# A nanobody against a DNA-binding protein from Candidatus Bathyarchaeota

The most distinctive feature of this site is a tyrosine on the target, an aromatic ring set among lysines and glutamates on a largely helical surface. The target is a DNA-binding protein from an unclassified member of Candidatus Bathyarchaeota, and the sequence shown may be only one domain of it. The binder is a nanobody. All structures and outcomes here are computed, each effect being read from a modelled comparison of a variant's interface with its parent's; nothing was measured.

Target sequence: MSREEAEALKDRCRNYLETYEFHMSREMYALAMFDLEQALQLYVKAKLLEEGVAYPRTHSIRRLLEILADVKGDDELMSLIRKYAIELRLLEEAYITSRYVAIEFRKDEVLKVKKAFDEVMNHV

Starting nanobody: QVQLVESGGGLVQAGGSLRLSCAASRRRSGISSMAWFRQAPGKEREFVAKIISDINYTTYGDSVKGRFTISRDNAEYLVYLQMDSLKPEDTAVYYCAASTEKFPSDTPESYDYWGQGTQVTVSS

Backbone model:
Amino acid sequence: MSREEAEALKDRCRNYLETYEFHMSREMYALAMFDLEQALQLYVKAKLLEEGVAYPRTHSIRRLLEILADVKGDDELMSLIRKYAIELRLLEEAYITSRYVAIEFRKDEVLKVKKAFDEVMNHV
Amino acid sequence: QVQLVESGGGLVQAGGSLRLSCAASRRRSGISSMAWFRQAPGKEREFVAKIISDINYTTYGDSVKGRFTISRDNAEYLVYLQMDSLKPEDTAVYYCAASTEKFPSDTPESYDYWGQGTQVTVSS
């Protein structure tokens, strides 16, 4: 049960945020969305490990966040999940698009998702 | 209550370098992230750089990216701003700021504690 593993996930989260900045600077918005999805997923997994909880083998951000909220008894996090349901779904779709469907995003759509991303990251 | 003390400001020629330091008071208070802002005469306070301590992630304002580097010393609560390739437009009072939020925004409202500021003047 690994503080070392949680820190490794946080390092990877940082790497994806750095890559997010690069993709935004190059107007590569679909890749920027993928970067945010990976960053959030990894950070939530790190937070679950810090709570001493083995997380399931799922790529669903919403499911991971619901598990974290349940473990912490965090009603405000549950409210954020509901508030940003659309943005969280878009992040999950960005994760999938490299295999199935190309989805194009505009800059303002990524920035709207980034606002939701920031609020969730601050809370967890 | 936390007090932040900036140092390292001064007069430098264009193209030169300065290193600013920010030290928190010896009392620890749950500070999670730190930033530098600057304010030129007649202008609003501008975001310069921040460091997100939990994942060791740094971001920069567009006008300083590539020239400035924020870092922290392993000695606690010391944050630096290395300023290279200085331009007359960098002339401002530089403020150290600290937040109890883990992922503060680039706006002054996200920061709970502020230093008194240190003057940086870049001559042409």
């Amino acid at each position: 049960m690994s503080r070392e593993e949680a820190e490794a996930l946080k390092d990877r989260c940082r790497n994806y945020l750095e890559t997010y900045e690069f993709h935004m600077s190059r107007e590569m918005y679909a890749l920027a969305m993928f970067d945010l999805e990976q960053a959030l997923q990894l950070y939530v997994k790190a937070k679950l490990l810090e709570e001493g909880v083995a997380y399931p083998r799922t790529h669903s951000i919403r499911r991971l966040l619901e598990i974290l909220a349940d473990v912490k008894g965090d009603d405000e996090l549950m409210s954020l999940i509901r508030k940003y349901a659309i943005e969280l779904r878009l992040l999950e779709e960005a994760y999938i698009t490299s295999r199935y469907v190309a989805i194009e995003f505009r800059k303002d759509e990524v920035l709207k998702v980034k606002k939701a991303f920031d609020e969730v990251m601050n809370h967890v | 209550q936390v007090q932040l003390v900036e140092s390292g400001g001064g007069l430098v020629q264009a193209g030169g370098s300065l290193r600013l330091s920010c030290a928190a008071s010896r009392r620890r208070s749950g500070i999670s992230s730190m930033a530098w802002f600057r304010q030129a005469p007649g202008k609003e306070r501008e975001f310069v750089a921040k460091i997100i301590s939990d994942i060791n992630y740094t971001t920069y304002g567009d006008s300083v990216k590539g020239r400035f580097t924020i870092s922290r010393d392993n000695a606690e609560y010391l944050v630096y701003l290395q300023m290279d390739s200085l331009k007359p437009e960098d002339t401002a009072v530089y403020y150290c700021a600290a937040s109890t939020e883990k992922f503060p925004s680039d706006t002054p409202e996200s920061y709970d504690y502020w230093g008194q500021g240190t003057q940086v003047t870049v001559s042409s």

Numbering runs sequentially along each chain, not by an antibody scheme. The target's tyrosine is Tyr43. In the starting model, the binder's CDR2 supplies Asp54, which forms a salt bridge with the target's Lys10 and a hydrogen bond with Tyr43, though it also lies near the like-charged Glu50. Beside it, Ile55 packs against Lys10, Arg14 and Tyr43, and Tyr57 lies against Arg14, Leu17 and Glu18 while hydrogen-bonding to Glu21. From CDR3, Lys102 reaches the backbone of the target's Val124, and Phe103 rests on Tyr43, Met121 and Asn122. Each round below tests one or more substitutions on the current parent sequence.

1. Round 1 makes the substitution T107E, in the binder's CDR3. It is predicted to be neutral, and the parent sequence stays as it is. Neither the old threonine nor the new glutamate has a steady contact with the target. The added negative charge probably sits too far from the interface to matter much.

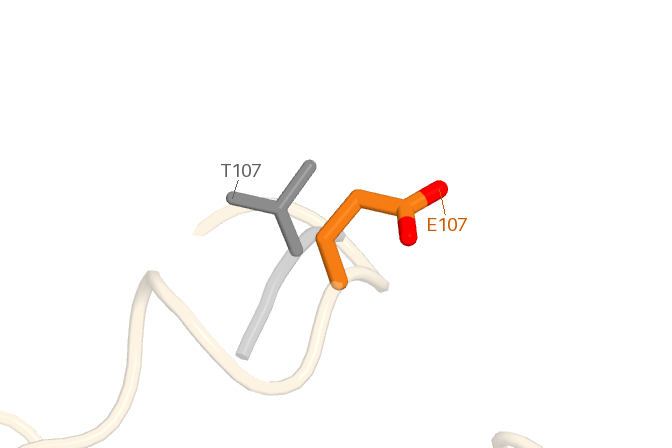
Close-up of T107E, with the old side chain in gray and the new one in orange; no target residue is close enough to be drawn in blue. These views use one predicted model apiece and draw its polar contacts as dashes; only those that persist from model to model count as bonds in the text.

2. Round 2 tests S53L, next to Asp54 in CDR2. Predicted affinity is plainly higher, and the leucine joins the parent sequence. Neither side chain at 53 steadily touches the target, so any effect is presumably indirect. Elsewhere, the binder's Phe103 gains packing on Leu17 and Asp118 but gives up Tyr43 and Asn122, Lys102 gains a hydrogen bond to the backbone of Met121, and Ile55 loses its packing on Arg14. The contacts do not show how the leucine brings this about.

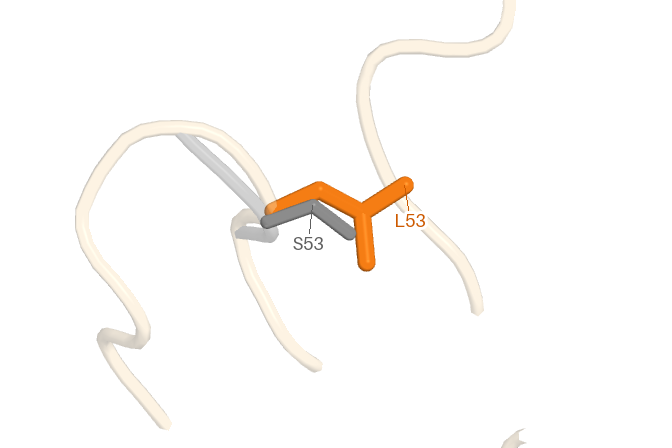
Close-up of S53L, with no target residue near enough to be drawn.

3. Round 3 makes the substitution N56A, also in CDR2. The prediction is neutral, so Asn56 remains in the parent sequence. Both side chains make only marginal contact with the target's Arg14. Trimming the polar amide to a methyl group therefore seems to cost little because little was resting on it.

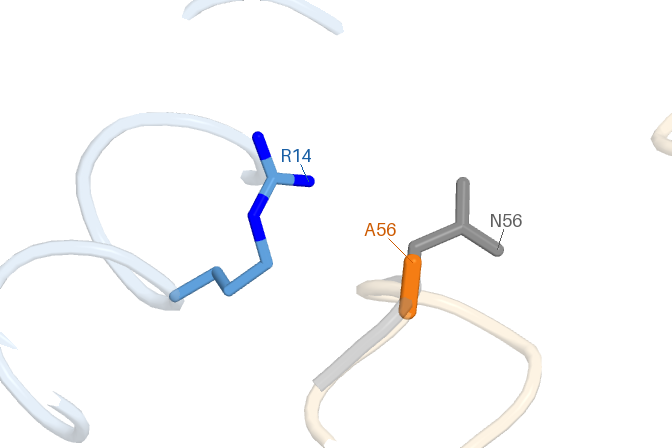
Close-up of N56A beside the target's Arg14.

4. Round 4 combines N56Q/Y57W/F103Y, two changes in CDR2 and one in CDR3. Together they are predicted to diminish binding by a large margin, and none is kept. In the parent, Tyr57 covers Arg14, Leu17 and Glu18, while Phe103 lies against Leu17, Phe117, Asp118 and Met121. The model does not settle on a reliable placement for the variant, so its contacts cannot be compared, and the loss cannot be assigned to any one substitution.

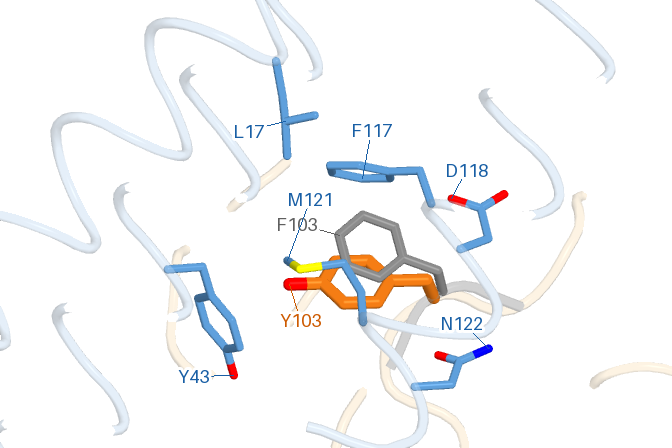
Close-up of F103Y, the variant laid onto the earlier design's pose, near the target's Leu17, Tyr43, Phe117, Asp118, Met121 and Asn122.

5. Round 5 tests Y57F alone, removing a single hydroxyl from CDR2. It is predicted to be neutral, and the tyrosine stays. The hydrogen bond to the target's Glu21 disappears, but the phenylalanine keeps its packing on Arg14, Leu17 and Glu18 and also packs on Glu21. The likely reading is that the aromatic ring matters more here than the hydroxyl.

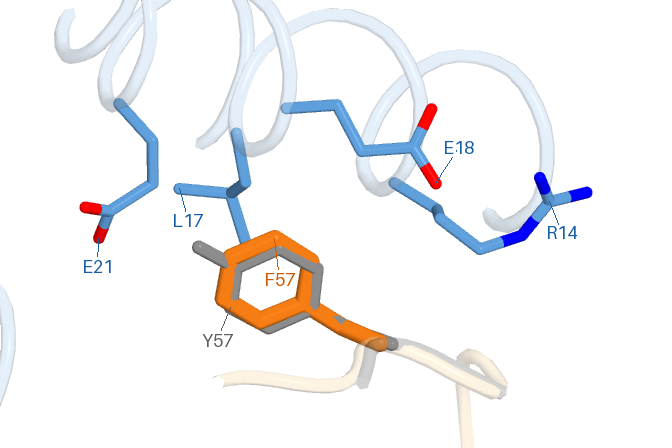
Close-up of Y57F against the target's Arg14, Leu17, Glu18 and Glu21.

6. Round 6 pairs D54E in CDR2 with E101K in CDR3. The pair brings a plain predicted gain, and both enter the parent sequence. Glu54 keeps the salt bridge to the target's Lys10 and the hydrogen bond to Tyr43, and adds a salt bridge to Lys47, perhaps because its side chain is longer. It remains near the like-charged Glu50. Lys101 packs on Asn122 just as Glu101 did. The two changes were not tested apart, so the credit stays shared.

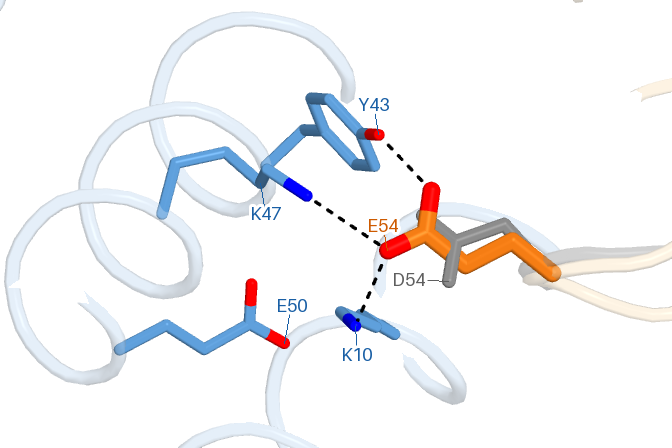
Close-up of D54E with the target's Lys10, Tyr43, Lys47 and Glu50.

7. Round 7 combines E54Y/I55V in CDR2 with F103P in CDR3. A large predicted loss follows, and the parent sequence is unchanged. Glu54 had been bridging Lys10 and Lys47, Ile55 packing on Lys10 and Tyr43, and Phe103 covering Leu17, Phe117, Asp118 and Met121. No trustworthy placement emerges for the variant. Tyrosine cannot replace glutamate's negative charge beside two lysines, which may contribute, but the three effects cannot be separated.

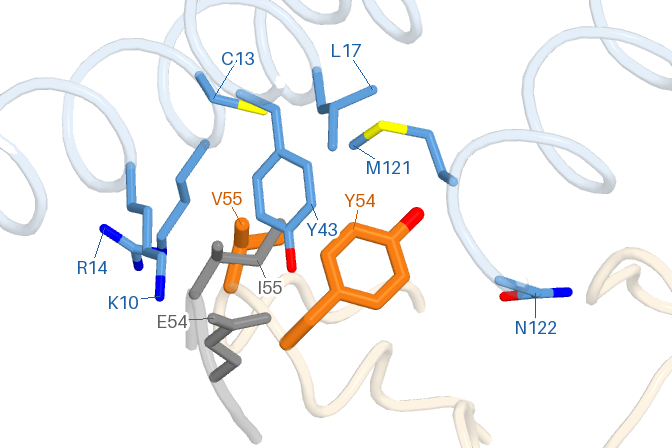
Close-up of E54Y and I55V near the target's Lys10, Cys13, Arg14, Leu17, Tyr43, Met121 and Asn122.

8. Round 8 replaces two neighbours in CDR3, K102T/F103T. Predicted affinity is far lower, and both threonines are dropped. Thr102 keeps a hydrogen bond to the backbone of the target's Met121 but loses those of Lys102 to Tyr43 and to the backbone of Val124. Thr103 gains hydrogen bonds to Asp118 and Asn122, yet no longer packs on Leu17 or Phe117. New polar contacts apparently do not make up for the missing bulk and reach, although the pair leaves each share unknown.

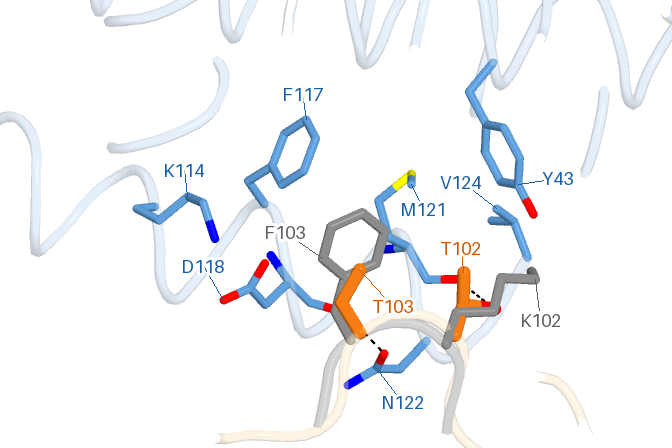
Close-up of K102T and F103T among the target's Tyr43, Lys114, Phe117, Asp118, Met121, Asn122 and Val124.

9. Round 9 combines E54D/N56A in CDR2 with P104V in CDR3. The trio is predicted to boost binding, a plain gain, and all three are carried forward. Asp54 returns to a single salt bridge, with Lys10, and keeps its hydrogen bond to Tyr43. Ala56 still only grazes Arg14, while Val104 loses the slight contact that Pro104 had with Asn122. Lys102 loses its hydrogen bond to Tyr43 but also moves away from the like-charged Lys47. On balance the contacts do not explain the gain, and no single substitution can claim it.

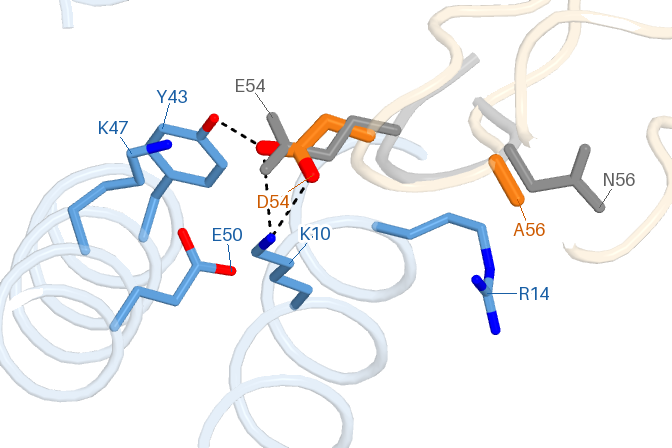
Close-up of E54D and N56A with the target's Lys10, Arg14, Tyr43, Lys47 and Glu50.

10. Round 10 changes three CDR2 positions, D54E/I55F/Y57F. The combination is predicted to be strongly deleterious, and the parent sequence stands. Glu54 regains its bridge to Lys47. Phe55 keeps the backbone hydrogen bond to the target's Arg14 and its packing on Tyr43, but trades Lys10 and Cys13 for Arg14 and Leu17. Phe57 loses the bond to Glu21, a change that was neutral alone in round 5. The bulkier ring at 55 is therefore a reasonable suspect, though not an isolated one.

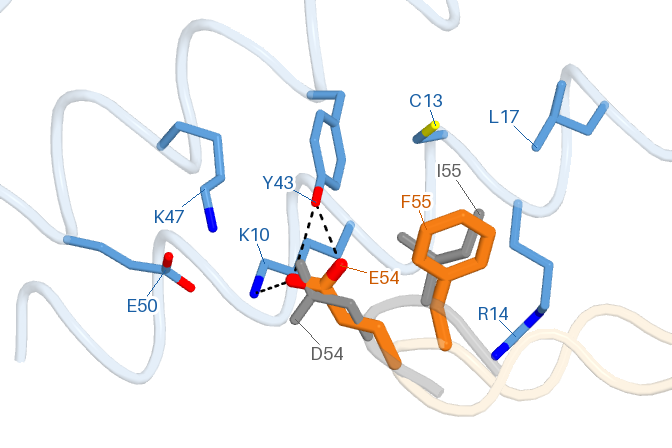
Close-up of D54E and I55F near the target's Lys10, Cys13, Arg14, Leu17, Tyr43, Lys47 and Glu50.

11. Round 11 tests A56Q/Y57R in CDR2 together with F103R in CDR3. It produces a large predicted loss, and nothing is kept. The parent's Tyr57 and Phe103 both press aromatic rings against the target; the variant has no dependable modelled position to compare. Charged arginine is probably a poor substitute for phenylalanine beside Leu17 and Phe117, but the trio hides the separate contributions.

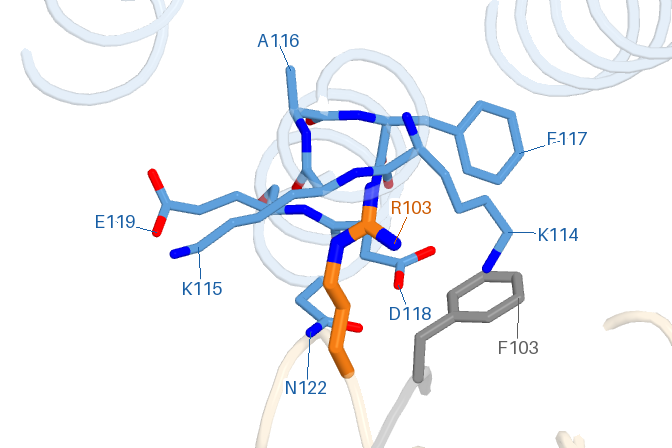
Close-up of F103R, the variant laid onto the earlier design's pose, near the target's Lys114, Phe117, Asp118 and Asn122.

12. Round 12 makes one substitution, F103N, in CDR3. Binding is predicted to be far weaker, so Phe103 stays. Asn103 retains the backbone hydrogen bond to the target's Asn122 and packing on Asp118, but loses Leu17, Phe117 and Met121. Tyr57 also loses its hydrogen bond to Glu21. Here the change stands alone: a small polar side chain likely cannot replace the phenylalanine's greasy contact.

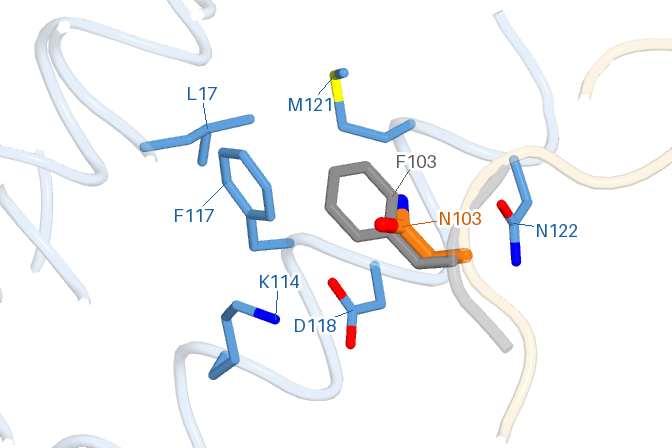
Close-up of F103N with the target's Leu17, Lys114, Phe117, Asp118, Met121 and Asn122.

13. Round 13 tests A56N, putting asparagine back into CDR2. The prediction is neutral, and Ala56 remains. Either residue merely grazes the target's Arg14, matching the result of round 3 in the opposite direction. Position 56 seems too lightly engaged for this change in polarity to matter.

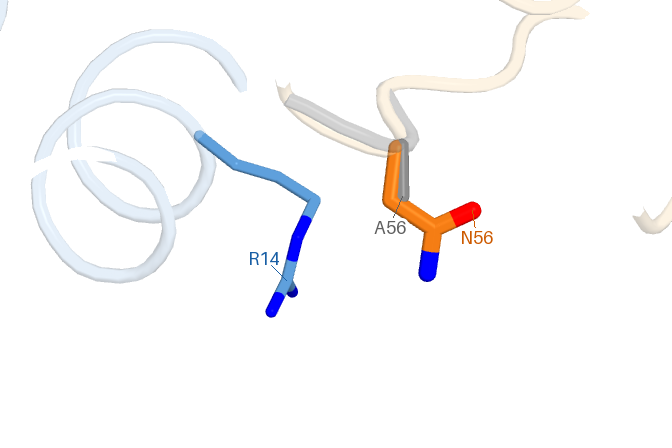
Close-up of A56N beside the target's Arg14.

14. Round 14 pairs I55L/Y57W in CDR2. Predicted affinity is plainly lower, and the parent sequence is retained. Leu55 reproduces every listed contact of Ile55, with Lys10, Cys13, Tyr43 and Arg14. Trp57 keeps Arg14 and Leu17 but exchanges packing on Glu18 and the hydrogen bond to Glu21 for packing on Glu21. Asp54 also comes near the like-charged Glu7. The larger tryptophan may fit less well, but the pair does not prove it.

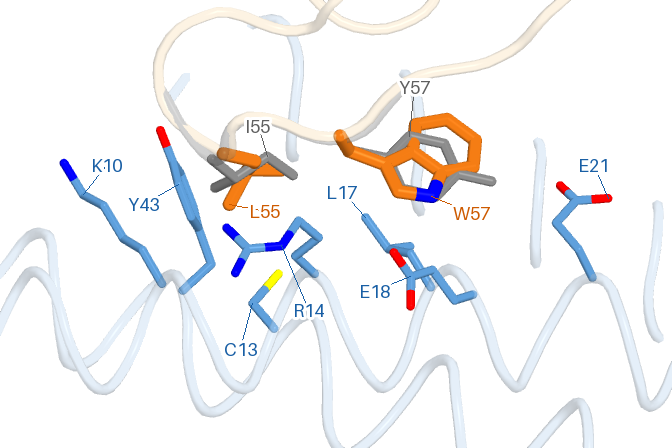
Close-up of I55L and Y57W with the target's Cys13, Arg14, Leu17, Glu18, Glu21 and Tyr43.

15. Round 15 makes the substitution D54W in CDR2. It brings a large predicted loss, and Asp54 is kept. Trp54 packs on the target's Tyr43 and Met121 but has no salt bridge to Lys10 and no hydrogen bond to Tyr43. Its neighbours shift too: Ile55 leaves Lys10 and Tyr43 for Arg14, and Tyr57 swaps Arg14 for Glu21. Losing the negative charge opposite Lys10 is a likely cause.

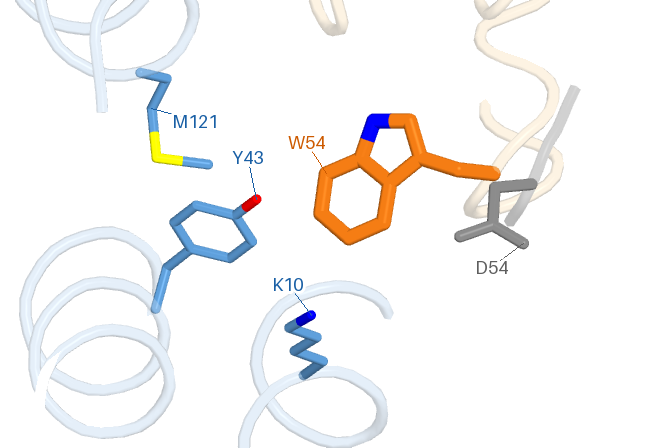
Close-up of D54W, the old binder laid onto the new pose, with the target's Lys10, Tyr43 and Met121.

16. Round 16 combines D54F/Y57P in CDR2 with K102E in CDR3. The set is predicted to be severely deleterious, and none of it is adopted. The parent's Asp54 pairs with Lys10, Tyr57 covers Arg14 and Leu17, and Lys102 bonds to the backbone of Met121 and Val124. The variant's placement is too uncertain to compare. Phenylalanine cannot supply aspartate's charge, a plausible part of the loss, but the other two changes could matter equally.

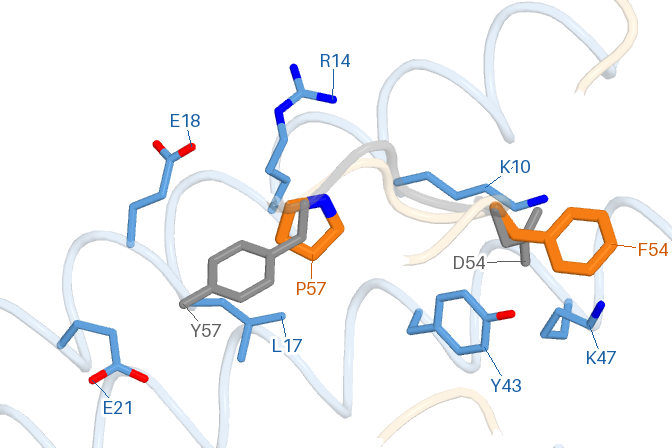
Close-up of D54F and Y57P, the variant laid onto the earlier design's pose, near the target's Lys10, Arg14, Leu17, Glu21 and Tyr43.

17. Round 17 tests F103Y alone in CDR3. The result is a plain predicted loss, and the phenylalanine stays. Tyr103 keeps Phe117, Asp118, Met121 and the backbone hydrogen bond to Asn122, but its packing on Leu17 goes, as does Tyr57's hydrogen bond to Glu21. The added hydroxyl probably suits this greasy patch less well than a plain ring.

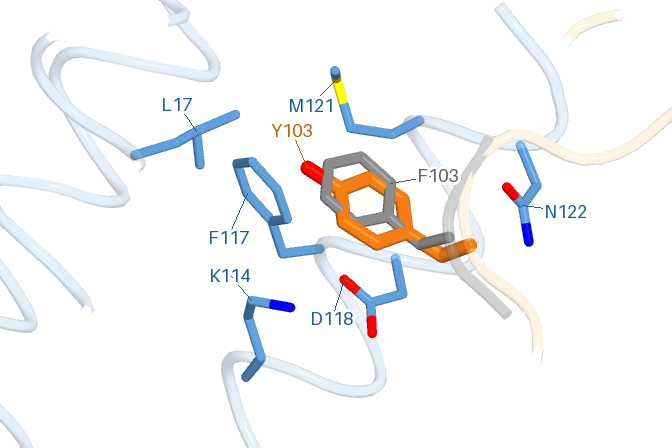
Close-up of F103Y with the target's Leu17, Phe117, Asp118, Met121 and Asn122.

18. Round 18 combines Y57Q in CDR2 with K102Y/F103H in CDR3. Predicted binding falls by a large margin, and the parent sequence is unchanged. All three positions make substantial contact in the parent, but the model gives no firm position for their replacements. Histidine is smaller and more polar than phenylalanine, which may hurt at 103; the individual effects remain unresolved.

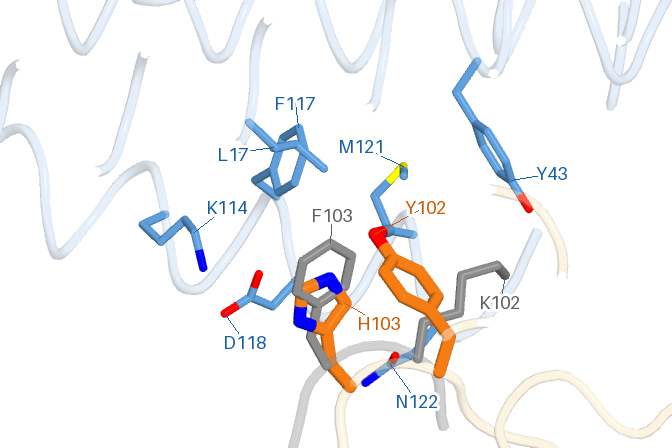
Close-up of K102Y and F103H near the target's Leu17, Tyr43, Phe117, Asp118, Met121 and Asn122.

The best design is the parent sequence left standing after round 9. It carries S53L/N56A/E101K/P104V relative to the start, with Asp54 restored, and its predicted affinity is far higher than the starting design's.

Final nanobody: QVQLVESGGGLVQAGGSLRLSCAASRRRSGISSMAWFRQAPGKEREFVAKIILDIAYTTYGDSVKGRFTISRDNAEYLVYLQMDSLKPEDTAVYYCAASTKKFVSDTPESYDYWGQGTQVTVSS

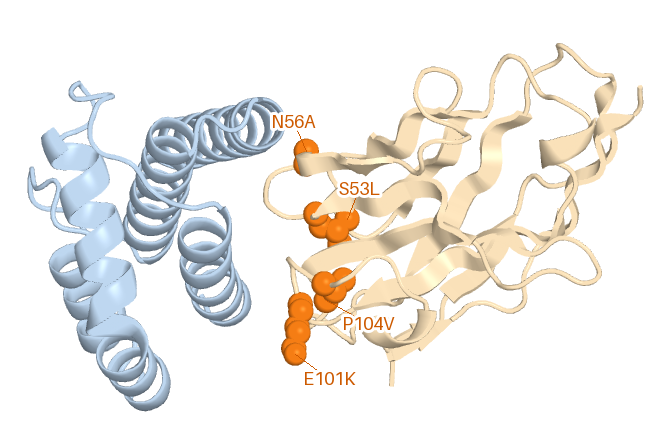
The whole final complex, with the target in pale blue, the binder in pale orange and the side chains that differ from the start as orange spheres.

## What this target wants from a binder

The predictions favor a compact CDR2 and CDR3 surface with one acid, one greasy ring and well-placed support around them. At 54, a negative charge suits the target's Lys10 and Tyr43. Aspartate and glutamate both appear in improved designs, whereas tryptophan alone brings a large loss; tyrosine and phenylalanine fail only within combinations.

At 103, phenylalanine is the clearest preference. It covers Leu17, Phe117, Asp118 and Met121, and even adding a hydroxyl costs affinity in the model. Asparagine costs far more, and proline, threonine, arginine and histidine all occur in heavily losing sets. Polar replacements are best avoided here.

At 57, a tyrosine or phenylalanine ring serves against Arg14 and Leu17. Tryptophan, arginine, proline and glutamine appear only in losing combinations, so the case against each is suggestive. The same caution applies to keeping isoleucine at 55 and lysine at 102: every set that changes them loses, but neither was changed alone.

Around this core, leucine at 53 is favored over serine without touching the target steadily. Lysine at 101 and valine at 104 arrived with other gains, so their own value is unknown. Asparagine and alanine are interchangeable at 56, and 107 tolerates glutamate. The broad lesson is to protect the acid at 54 and the ring at 103, and to try changes at the edges singly, where their effects can be read.